The starting design was an 87-residue minibinder whose three helices sat against a mostly loop surface of its target, a DUF1499 domain-containing protein from Verrucomicrobiota. All structures and outcomes described here were computed, not measured.

Target sequence: MSQTLEPCPNSPNCVSSQSRDPSHQIQPVRFSIASEKAWNTWKELIQAQRNLVTFDADRFHLKATFATPIFRFKDQVTCLLDQESRIIHVRSASNLGYWDLGVNRRRIEHLRSAFDQEIKIQHAH

Starting binder sequence: SEDELVERFLRAVYAVNAAWGELREAEARGDEEARRRLARKFARREREFRRAGEELLRAVPPRPGENEDDPDGRFLRILEEYYERQQ

Predicted structure:
Amino acid sequence: MSQTLEPCPNSPNCVSSQSRDPSHQIQPVRFSIASEKAWNTWKELIQAQRNLVTFDADRFHLKATFATPIFRFKDQVTCLLDQESRIIHVRSASNLGYWDLGVNRRRIEHLRSAFDQEIKIQHAH
Amino acid sequence: SEDELVERFLRAVYAVNAAWGELREAEARGDEEARRRLARKFARREREFRRAGEELLRAVPPRPGENEDDPDGRFLRILEEYYERQQ
Repeated sequence: MSQTLEPCPNSPNCVSSQSRDPSHQIQPVRFSIASEKAWNTWKELIQAQRNLVTFDADRFHLKATFATPIFRFKDQVTCLLDQESRIIHVRSASNLGYWDLGVNRRRIEHLRSAFDQEIKIQHAH
Repeated sequence: SEDELVERFLRAVYAVNAAWGELREAEARGDEEARRRLARKFARREREFRRAGEELLRAVPPRPGENEDDPDGRFLRILEEYYERQQ
């Protein structure tokens, strides 16, 4: 039984790597290293984020909440590790409102870029 | 003034956020008559929001290094500076 993230509502304050709608699409986190190492790296990057409010993760699932300074929204990041495909699927969405200043997309893009950078450093030695 | 444009934009943002919330609540409870009415209200608020944002971006030039194809980033900077001035 495959695991899936909740669909995005029809508002610009939600992105998901599993969305087929281009306005909500983001790239997943792709990796070629061992899944446990990739997952631990991803968890560590999220846990290092300044505006993190809550963090809960297990072997395959992650849920984190961030405080958005403007409009006082809470943003929820949900992730699923797909070991077979070597993909971390991600969704980031505000809990309220319509427009999020692009914060949810920008968060995931920055985290994915940081992940790619960290994996390169680890691979170099 | 720039602050007056920001304040007008913020009112439009709150209005479209509220209209969206009402629309989603009608969708969740299956009230099709309310959904159709609220969809029209939301469309009006969304147009007003876009117009106010365009006016604000025309009035506040981009900073060096800002991505002109990323209006959300420009709004974020403008709003952060506005709130800083209110302290």

Helix 1 of the binder ran past target Phe71, Trp99 and Tyr98, reaching target Asn10 and Ser11 through its Trp20. Helix 2 also leaned on target Tyr98 and Trp99, while helix 3 met target Ile70, Trp99, Leu101 and Gly102. The loop before helix 3 supplied a salt bridge to target Arg106. Each mutant was made from, and compared with, the best design so far, called the parent.

The predicted effect of L10Y on binding was negative. Leu10, in helix 1, had rested against target Phe71, whereas the tyrosine lay on target Ile70 and hydrogen-bonded to its backbone. Binder Phe9 and Val13 lost touch with target Trp99, and binder Asp72 lost its hydrogen bond to that residue, which probably outweighed the new contacts.

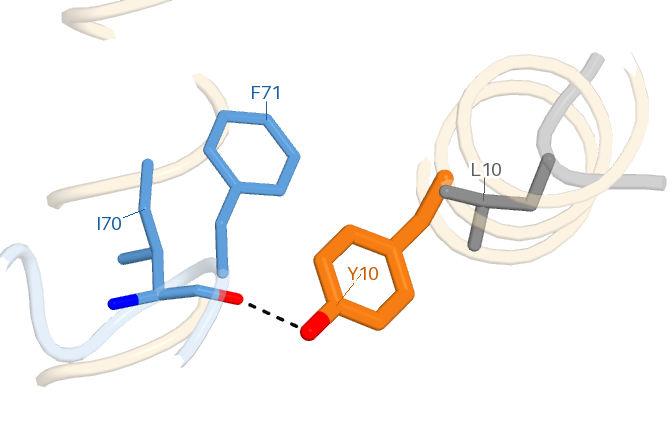
L10Y, with the old side chain in gray, the new one in orange, and target Ile70 and Phe71 in blue. Here and below, any dashes link polar atoms that lie close in one sampled model; the text follows the consensus of the predictions, so the two can differ.

The E46A mutant's computed affinity for the target decreased. Glu46, in helix 2, had lain against target Tyr98, and alanine made no lasting contact. A glutamate's methylene groups can cover part of an aromatic ring, and a lone methyl was presumably too short to do so.

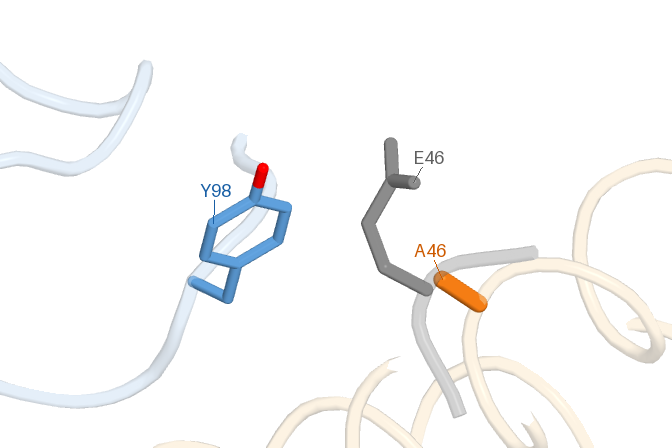
E46A beside target Tyr98.

F42Y sharply lowered predicted binding. Phe42, also in helix 2, had touched target Tyr98, but the mutant could not be placed on the target with confidence. The added hydroxyl may have lacked room or a polar partner, though there was no reliable structure to confirm this.

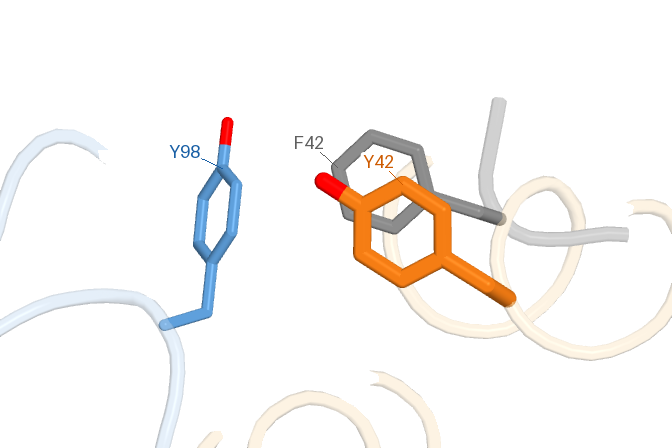
The F42Y substitution with target Tyr98.

The modelled effect of F9E on binding was roughly neutral, and the parent was kept. Phe9, in helix 1, had packed against target Trp99, which the glutamate only grazed, and binder Tyr14 came away from target Phe71. The ring at position 9 apparently contributed little in this parent.

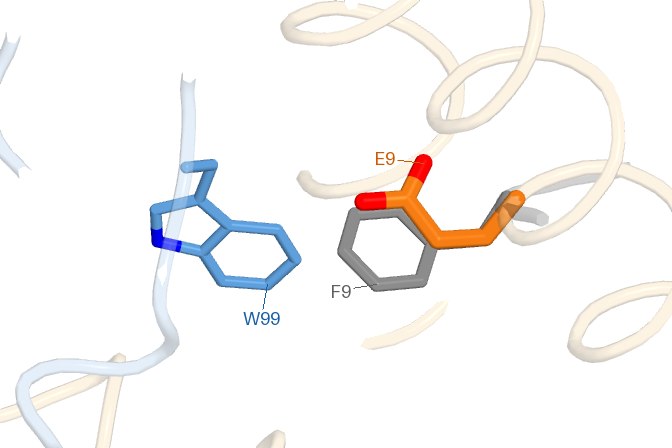
F9E next to target Trp99.

The V13N mutant's predicted affinity fell steeply. Val13, in helix 1, had contacted both Phe71 and Trp99 of the target, and with asparagine no dependable arrangement of the complex emerged. A polar amide between two aromatic rings would probably give up water without finding good hydrogen bonds in return.

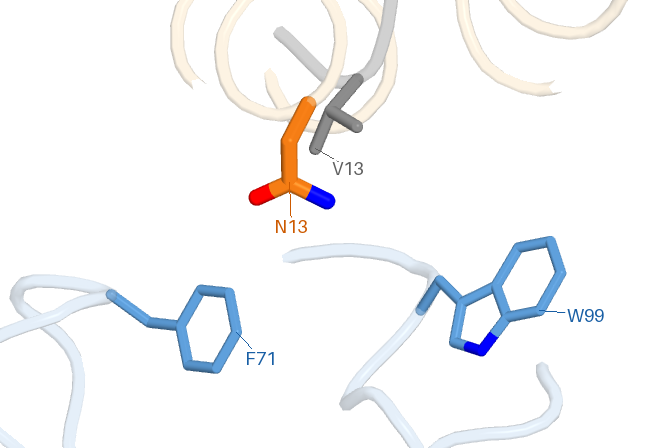
V13N with target Phe71 and Trp99.

In the loop before helix 3, D70Q lowered computed binding. Binder Asp70 had formed the salt bridge with target Arg106, while the uncharged glutamine held no steady contact. Loss of that charge pair was the likely cause.

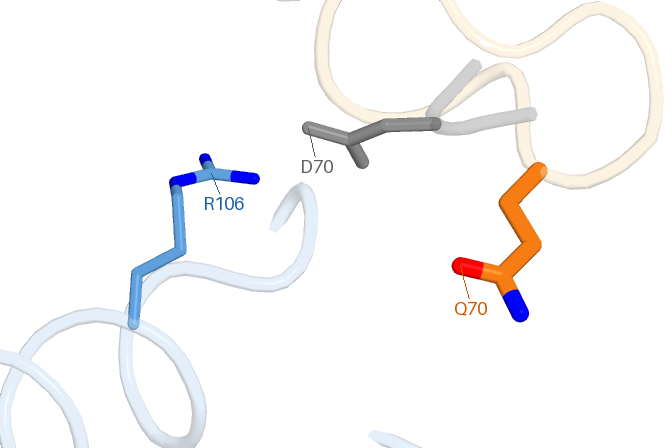
D70Q and target Arg106.

The effect of F49S on predicted binding was positive, and this mutant became the parent. Serine, in helix 2, still touched target Trp99, as the phenylalanine had. Helix 1 gained contacts: Phe9 with target Leu101, Trp20 with target Gly97, and a hydrogen bond from Tyr14 to the backbone of target Ile70. Helix 3 lost some packing on target Trp99 and Leu101. In this background, the smaller residue may have let helix 1 settle more favorably.

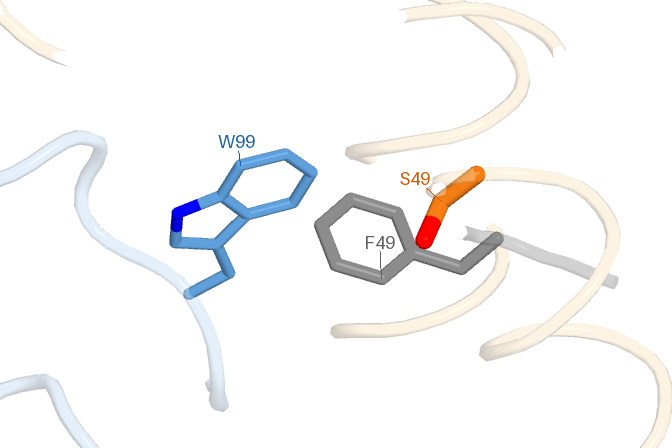
F49S beside target Trp99.

The Y83W mutant's expected affinity increased, and the substitution was carried forward with F49S. Tyr83, in helix 3, had reached only target Ile70, whereas tryptophan covered target Pro69 too. Its broader ring plausibly suited this nonpolar stretch of loop. Binder Leu10 and Leu76 also picked up target Ile70 and Phe71 respectively, and binder Tyr14 traded target Phe71 for Arg72.

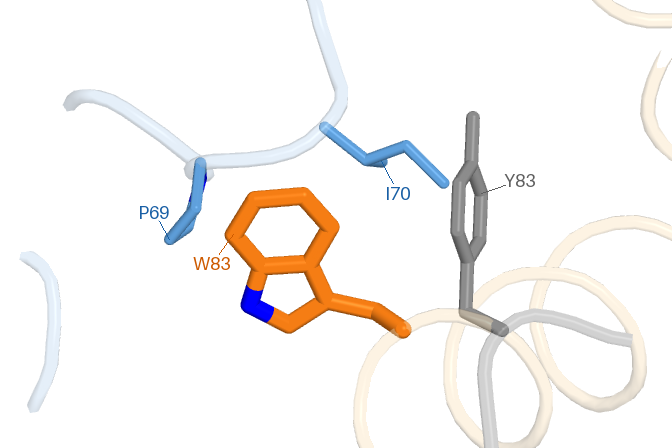
Y83W with target Pro69 and Ile70.

D69S kept modelled binding about steady and was not retained. Neither aspartate nor serine at this binder loop position made persistent contact with the target. Binder Trp20 gained a hydrogen bond to the backbone of target Gly97, without evident benefit.

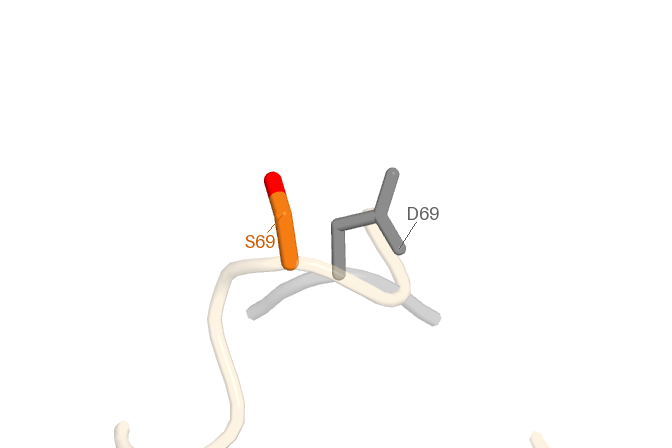
D69S, with no target residue near enough to be drawn.

The computed effect of D72L on binding was strongly negative. In helix 3, both Asp72 and its replacement touched target Leu101, but nearby binder Phe75 lost its hold on target Trp99 and Leu101. The branched, nonpolar side chain seemed to disturb its neighbor's packing while adding nothing of its own.

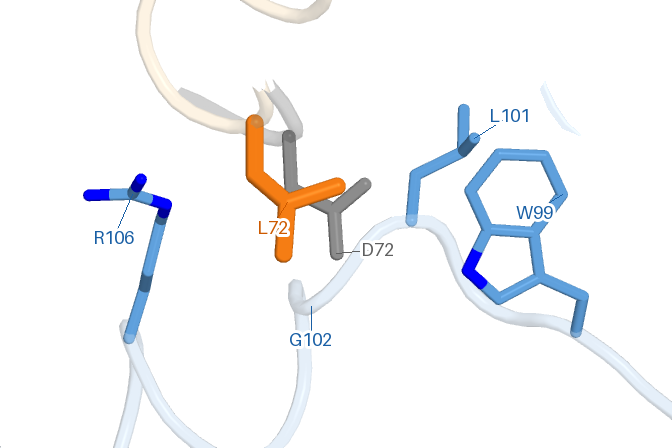
D72L among target Trp99, Leu101, Gly102 and Arg106.

The W20R mutant's predicted affinity decreased greatly. Trp20, in helix 1, had spread over target Ser11, Gly97 and Tyr98. Arginine kept the last two and hydrogen-bonded to the backbone of target Asn10, and binder Glu46 gained a hydrogen bond to target Tyr98. These polar contacts apparently could not replace a broad, rigid ring.

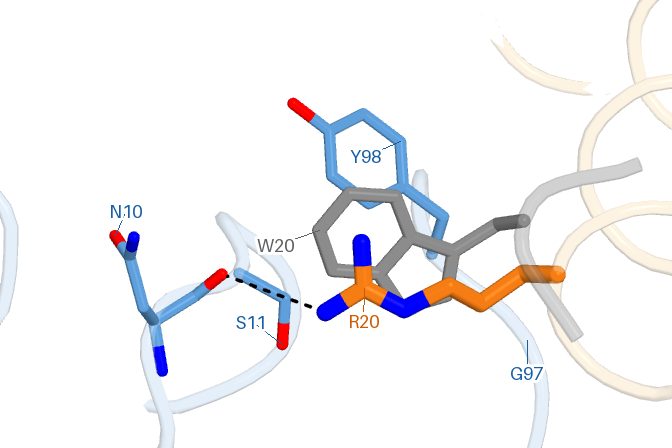
W20R with target Asn10, Ser11, Gly97 and Tyr98.

V13L raised predicted binding and joined F49S and Y83W in the parent. By this stage Val13 touched only target Trp99, and leucine reached target Leu101 as well, although binder Leu79 left target Phe71. Taken with V13N, this suggested a hydrophobic site with room for one more carbon.

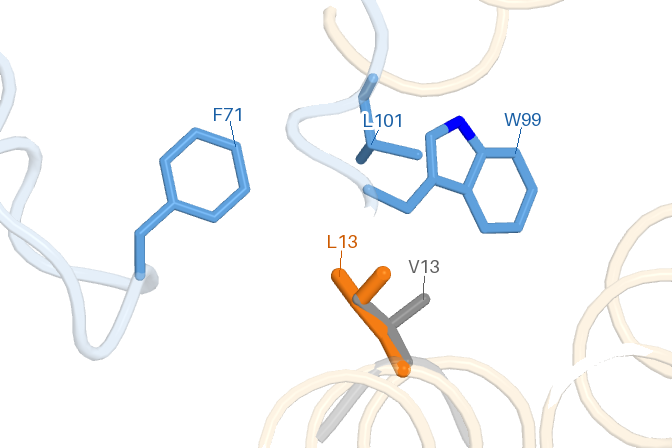
V13L among target Phe71, Trp99 and Leu101.

The effect of D72Y on modelled binding was negative. In the new parent, binder Asp72 lay against target Leu101 and Gly102 and hydrogen-bonded to target Trp99 and the Gly102 backbone. Tyrosine packed against target Trp99 and Leu101 but made neither bond, and binder Phe75 lost target Leu101. A compact hydrogen-bond acceptor appeared to fit better than a ring.

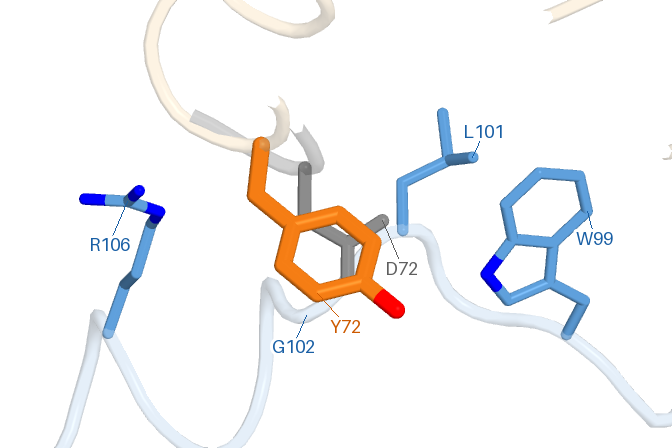
D72Y with target Trp99, Leu101, Gly102 and Arg106.

The N17F mutant's computed affinity dropped far below the parent's. Asn17, in helix 1, had touched target Gly97 and hydrogen-bonded to the backbone of target Tyr98 and Trp99. Phenylalanine contacted target Phe71, Phe73, Gly97 and Tyr98, but its ring could not form those bonds. Binder Leu10 and Tyr14 also lost target Ile70, and Tyr14 lost target Arg72, so the added bulk probably unseated part of the helix.

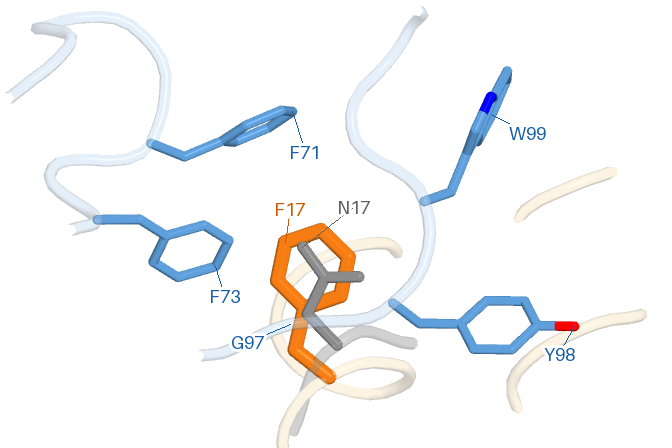
N17F with target Phe71, Phe73, Gly97, Tyr98 and Trp99.

Tried again in the parent carrying Leu13, D72L lowered predicted binding, though less severely than before. Leucine kept the aspartate's contacts with target Leu101 and Gly102 but neither of its hydrogen bonds, and binder Phe75 again left target Trp99. Every replacement at binder position 72 thus cost Phe75 some packing, a possible common cause.

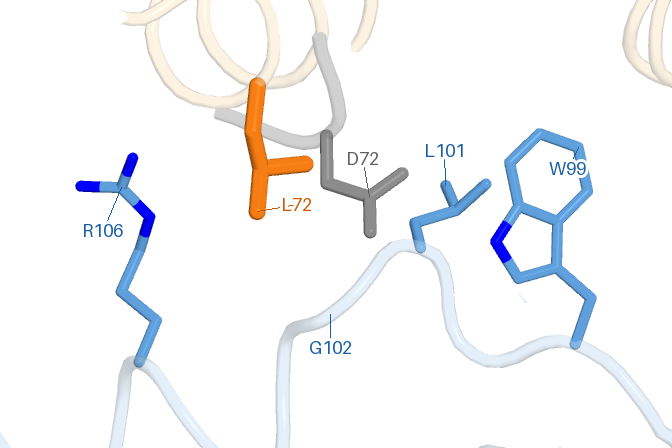
D72L in the Leu13 background, with target Trp99, Leu101, Gly102 and Arg106.

The expected effect of the reversion S49F was about neutral, so serine stayed. Phenylalanine added target Leu101 to the serine's contact with target Trp99, but gains elsewhere came with losses, including the bond from binder Asp72 to the backbone of target Gly102. Serine's earlier advantage seemed to depend on the background, which now included Leu13 and Trp83.

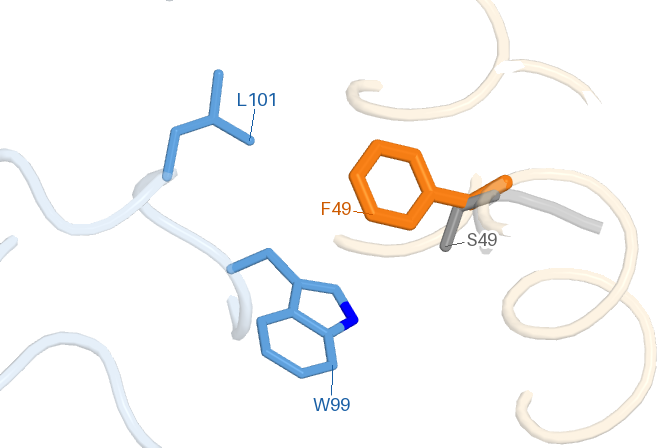
S49F beside target Trp99 and Leu101.

The W20L mutant's modelled affinity decreased sharply. Trp20 had spanned target Asn10, Ser11, Gly97 and Tyr98, while leucine reached only Tyr98, and binder Tyr82 came off target Ile70. Together with W20R, this implied that neither length nor hydrophobicity alone could stand in for an indole lying across both loops.

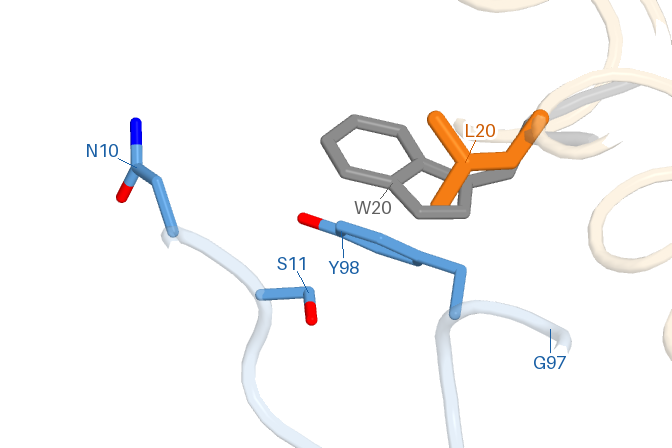
W20L with target Asn10, Ser11, Gly97 and Tyr98.

The best design overall carried V13L, F49S and Y83W. It was predicted to bind far better than the starting design, and its interface was modelled with confidence.

Final binder sequence: SEDELVERFLRALYAVNAAWGELREAEARGDEEARRRLARKFARRERESRRAGEELLRAVPPRPGENEDDPDGRFLRILEEYWERQQ

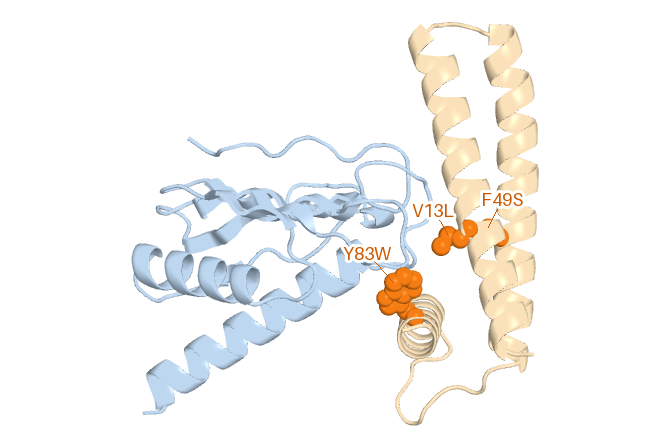
The whole final complex, with the target in pale blue, the binder in pale orange, and side chains that differ from the start as orange spheres.

Overall, the predictions favored a binder that covered the target's Pro69–Phe71 and Gly97–Gly102 stretches with nonpolar side chains and anchored itself through short polar ones. On the binder, that meant leucine at 13 against target Trp99 and Leu101, tryptophan at 20 bridging the target's Asn10 and Tyr98 loops, phenylalanine at 42 on target Tyr98, and tryptophan at 83 over target Pro69 and Ile70. Binder Asn17 and Asp72 supplied the hydrogen bonds around target Trp99. Binder Leu10, Glu46 and Asp70 were each preferred to the one alternative tried, whereas positions 9 and 69 tolerated a change and the preference at 49 depended on context. The predictions disfavored a polar residue at 13, an added hydroxyl at 42, loss of the ring at 20, and bulky side chains at 17 or 72, even where those touched more of the target.